Biochemist: The target is a DUF962 domain-containing protein from an unclassified Alteromonas, possibly just one domain of it.

Target sequence: MKNLEQHLSEYAKYHRDQKNIYTHYIGIPLIVFSVFCLTSKPAFYISTPVFGSLPVSAAMFVWIVGNAFYIKLDVKLGVVMTLVTGAMVYLAHPIAQLSTGEWLAVSLGIFIGGWVLQFIGHHFEGKKPAFVDDIMGLAIGPLFVLAELSFELGLRKALKEDIERRAGPIK

Starting binder: SIIRFLRREIRKDQKDLKETQEFYKDSVKESKKLKMSPKQKKRAKKSDKKSLKQIKENKKEIKKKQKKLKKLLQ

Where is the site?

Structural biologist: It joins both ends of the target chain: Met1 through Lys13, a loop leading into a helix, and a charged helical stretch around Glu161, Asp162, Arg165 and Arg166. The binder is a 74-residue miniprotein that presents two helices and a connecting loop. All structures here are computer models, and binding effects are predicted from them rather than measured.

Biochemist: Is predicted binding lost with D16Q, in the binder's first helix?

Structural biologist: Asp16 only grazes the target's Lys2. No, predicted binding is preserved. Gln16 hydrogen-bonds to the target's Met1 backbone, but contacts with its Arg165 and Arg166 disappear elsewhere, perhaps cancelling the gain. The starting design remains the incumbent, our best so far.

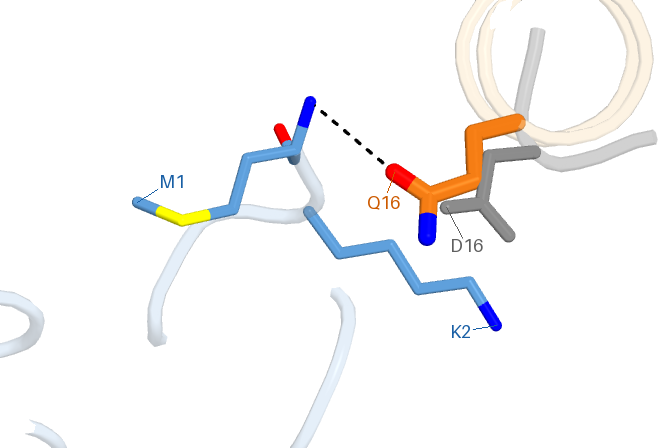
D16Q near target Met1 and Lys2, with the old side chain gray, the new one orange and target residues blue. Here and below, any dashes link polar atoms that lie close in one sampled model; the text follows the consensus of the predictions, so the two can differ.

Biochemist: Is S47Q, in the second helix, expected to improve recognition?

Structural biologist: Ser47 hydrogen-bonds to the target's Asp162 and Arg166. No, predicted recognition worsens. The candidate has no reliable docked position; glutamine may be too long for a space that suits a small hydroxyl. Ser47 stays.

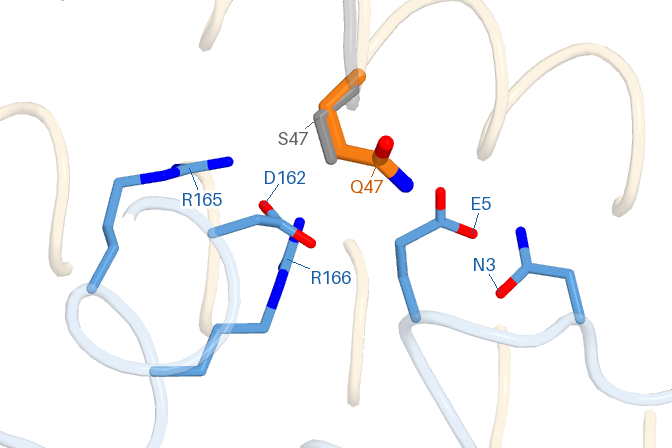
S47Q with target Asp162, Arg165 and Arg166.

Biochemist: Should I prioritize F23W?

Structural biologist: Phe23, in the first helix, rests against the target's Gln6, Ser9 and Arg166. There's no particular reason to; predicted binding is about the same. Tryptophan keeps Gln6 and Arg166 and trades Ser9 for Glu5, so the larger ring seems tolerated without adding much. Phe23 is retained.

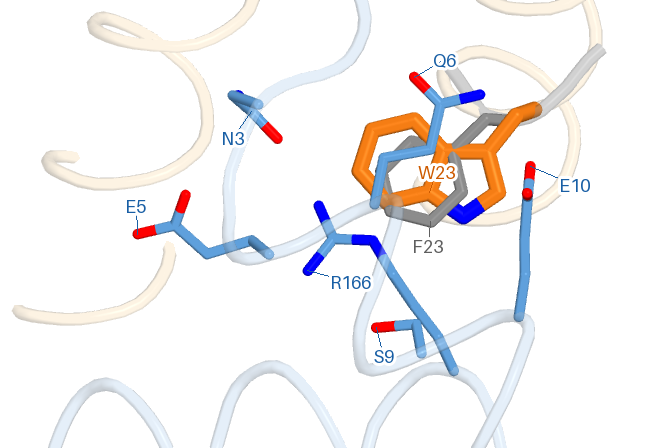
F23W among target Glu5, Gln6, Ser9 and Arg166.

Biochemist: What do S47E and D48N together do to modelled binding?

Structural biologist: Ser47 has those hydrogen bonds, and neighboring Asp48 forms a salt bridge with the target's Arg166. The pair weakens predicted binding and is dropped. The docking is uncertain, but Glu47 could crowd and repel the target's Asp162, while Asn48 lacks the charge for a salt bridge.

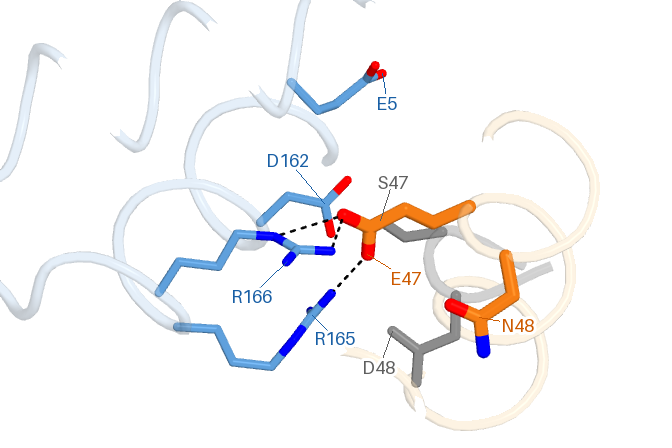
S47E and D48N near target Asp162, Arg165 and Arg166.

Biochemist: Might a candidate with A44G and S51V be expected to bind more poorly?

Structural biologist: Both are in the second helix, where Ala44 lies against the target's Arg165 and Ser51 brushes its Arg166. Yes, poorer binding is expected, so neither is kept. No dependable arrangement emerges. Glycine removes a packing methyl and valine removes a hydroxyl; either could matter.

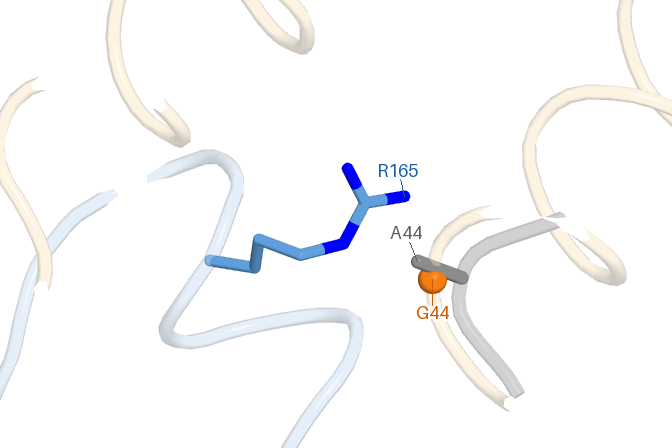
A44G beside target Arg165.

Biochemist: Is predicted binding lost with D16N, S27K, L34F and R43K combined?

Structural biologist: Asp16 skims the target's Lys2, and first-helix Ser27 hydrogen-bonds to its Arg166. Leu34, in the loop, leans on target Arg165. Second-helix Arg43 contacts target Ala158 and forms a salt bridge with Glu161. Yes, predicted binding declines sharply, and the set is discarded. The model can't place this binder with confidence. A long, positive lysine at 27 beside the target's arginines is one suspect, though nothing isolates it.

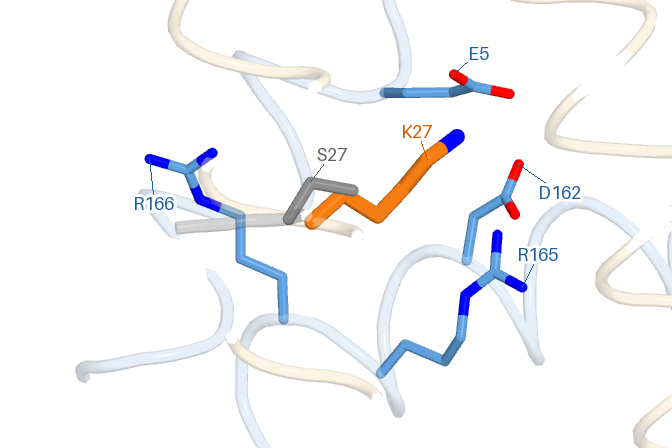
S27K near target Asp162, Arg165 and Arg166.

Biochemist: Is L34Q alone expected to give better recognition?

Structural biologist: Leu34 offers only nonpolar contact with the target's Arg165. Yes, predicted recognition improves, and this becomes the incumbent. Gln34 hydrogen-bonds to that arginine's backbone, which leucine's side chain cannot do, probably anchoring the loop.

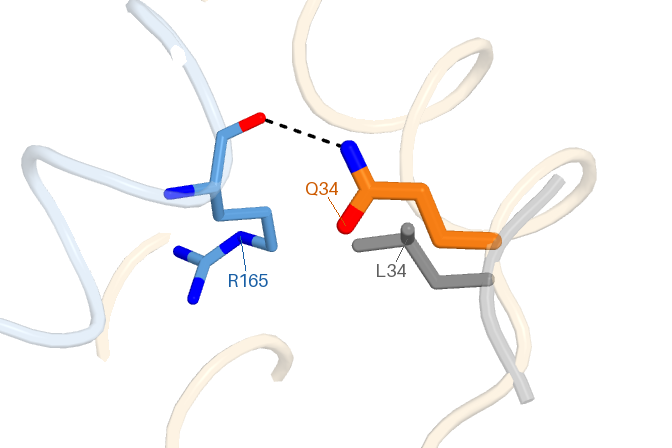
L34Q beside target Arg165.

Biochemist: Should I put Q54N with N58D high on my list?

Structural biologist: These second-helix residues both touch the target's Met1, and Gln54 hydrogen-bonds to its backbone. No, deprioritize the pair; predicted binding falls steeply. With no trustworthy complex, the cause is unclear. Aspartate adds a charge and cannot donate a hydrogen bond as asparagine can, but the changes aren't separated here.

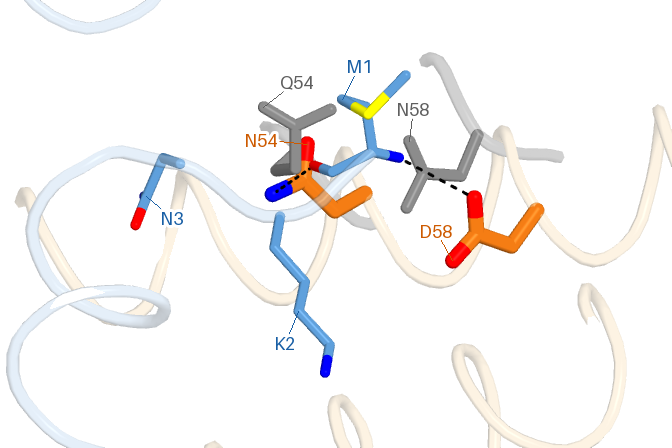
Q54N and N58D by target Met1, Lys2 and Asn3.

Biochemist: What happens with E30D, A44V, K50I and N58Y?

Structural biologist: First-helix Glu30 grazes the target's Arg165, and Ala44 sits against it. Second-helix Lys50 forms a salt bridge with target Glu5, and Asn58 touches target Met1. Predicted binding weakens greatly, so the incumbent stands. The placement is unreliable. Isoleucine forfeits the salt bridge, and valine and tyrosine add bulk, any of which might contribute.

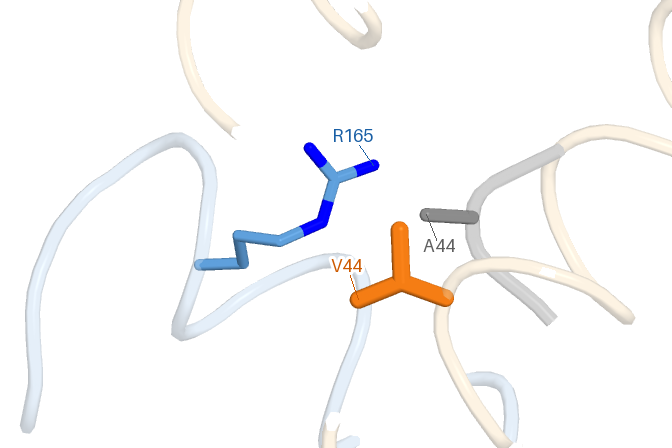
A44V next to target Arg165.

Biochemist: Is poorer binding expected from S27G with S51T?

Structural biologist: Ser27 hydrogen-bonds to the target's Arg166, and Ser51 now just reaches its Asn3. No; this candidate is predicted to bind far better and takes over as incumbent. Gly27 hydrogen-bonds through its backbone to target Arg165, which also gains contact with the binder's Glu30 and a hydrogen bond from its Ser31. Thr51 still hardly meets the target, and some first-helix packing is lost. Removing the serine side chain may let Arg165 settle against the helix, although threonine could share the credit.

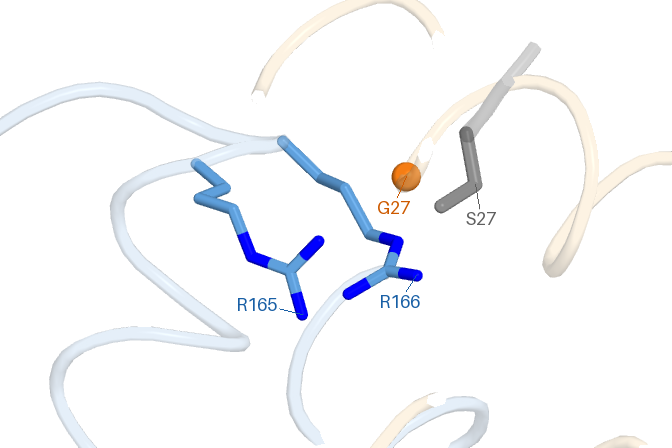
S27G with target Arg165 and Arg166.

Biochemist: Do Q40E and N58E cost any predicted binding?

Structural biologist: Gln40, in the second helix, lies against the target's Glu161, while Asn58 now only brushes its Met1. No, predicted binding is preserved, but the incumbent stays. Glu40 keeps the contact despite the like charges, and Glu58 remains marginal. Both positions may be exposed enough to accept an acid.

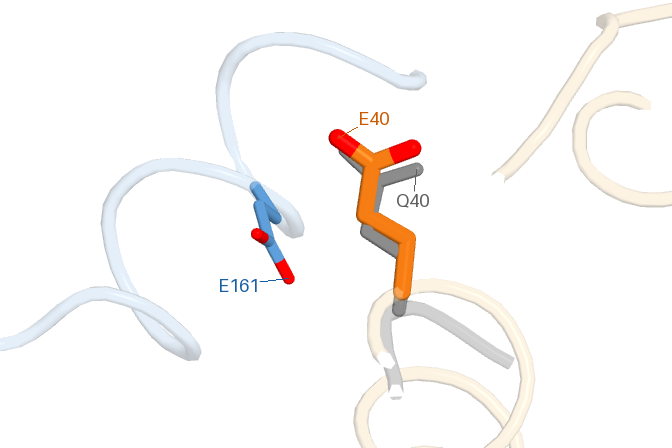
Q40E beside target Glu161.

Biochemist: Do Q34N and R43W improve modelled recognition?

Structural biologist: Gln34 bonds to the target's Arg165 backbone. Arg43 touches its Lys157 and Ala158 and pairs with its Glu161. No, predicted recognition worsens, and neither is adopted. Asn34 has no lasting contact, probably because it is too short. Trp43 covers the same target residues without the salt bridge, so either change could be responsible.

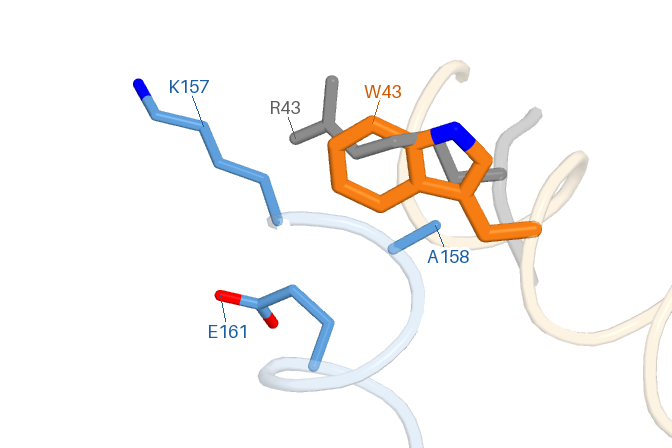
R43W against target Lys157, Ala158 and Glu161.

Biochemist: Should I prioritize a candidate with R4A, D26E, R43D and Q54N?

Structural biologist: In the first helix, Arg4 has no steady partner and Asp26 skims the target's Arg166. Arg43 has the contacts just described, and Gln54 hydrogen-bonds to target Asn3 and the Met1 backbone. Yes, prioritize it; predicted binding rises, making it the incumbent. Glu26 forms a salt bridge with target Lys13 and lies against Arg166, plausibly thanks to its extra length. Asn54 keeps the Met1 bond, and Ala4 stays out of contact. Asp43 still touches target Ala158 but puts a like charge near Glu161, so the old salt bridge appears dispensable. No single change can be credited.

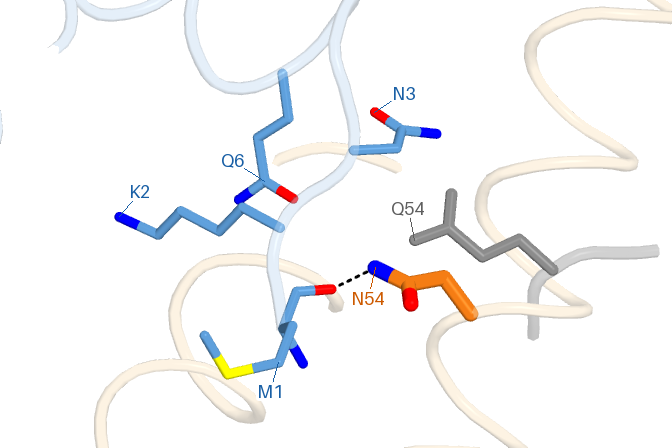
Q54N with target Met1, Lys2, Asn3 and Gln6.

Biochemist: What do E26D and N58W do?

Structural biologist: Glu26 engages the target's Lys13 and Arg166, and Asn58 now hydrogen-bonds to its Met1 backbone. Together they weaken predicted binding, so the incumbent holds. Asp26 loses steady contact, consistent with insufficient reach, while Trp58 rests on Met1 without the hydrogen bond. Both losses may count.

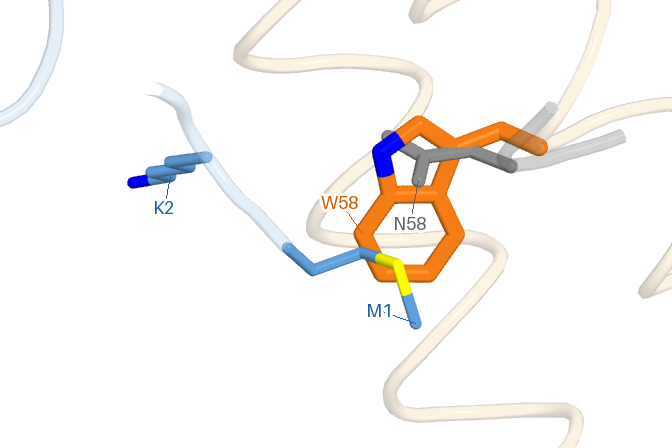
N58W near target Met1 and Lys2.

Biochemist: Is the Q40H candidate predicted to bind more poorly?

Structural biologist: Gln40 is now only in glancing contact with the target's Glu161. No; predicted binding is similar. His40 sits against that glutamate, but the added contact seems too peripheral to matter, and Gln40 stays.

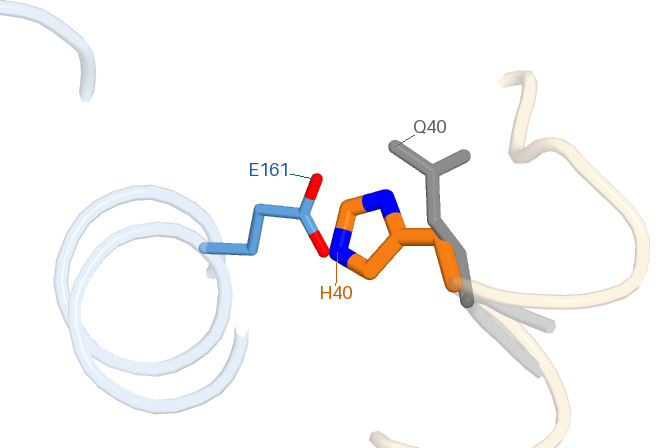
Q40H next to target Glu161.

Biochemist: Which design comes out best overall?

Structural biologist: The one carrying R4A, D26E, S27G, L34Q, R43D, S51T and Q54N. It is predicted to bind far better than the start, with a confidently modelled interface.

Final binder: SIIAFLRREIRKDQKDLKETQEFYKEGVKESKKQKMSPKQKKDAKKSDKKTLKNIKENKKEIKKKQKKLKKLLQ

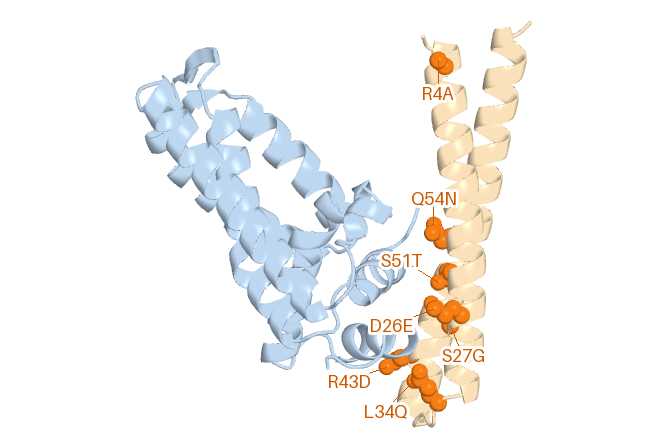
The final complex, with the target pale blue, the binder pale orange and side chains that differ from the start as orange spheres.

Biochemist: So what does this target want from a binder?

Structural biologist: The predictions favor surrounding its Arg165 and Arg166. On the binder, that means glycine at 27, serine at 31 and glutamine at 34 for hydrogen bonds, a small alanine at 44, and aspartate at 48 for salt bridges. An aromatic ring at 23 spans target Gln6 and Arg166, and a small serine at 47 meets target Asp162. The binder's Glu19, Glu26 and Lys50 complement the target's Lys2, Lys13 and Glu5, respectively. Binder Thr20 bonds to target Gln6, and amides at 54 and 58 hold its Met1 backbone. Binder position 40 seems permissive, and 43 need not be positive.

The predictions argue against longer side chains at binder position 47. Less certainly, since these come from combined changes, they disfavor lysine at 27, shortening 26 or 34, replacing Ala44, removing the charge at 48 or 50, and large aromatics at 58.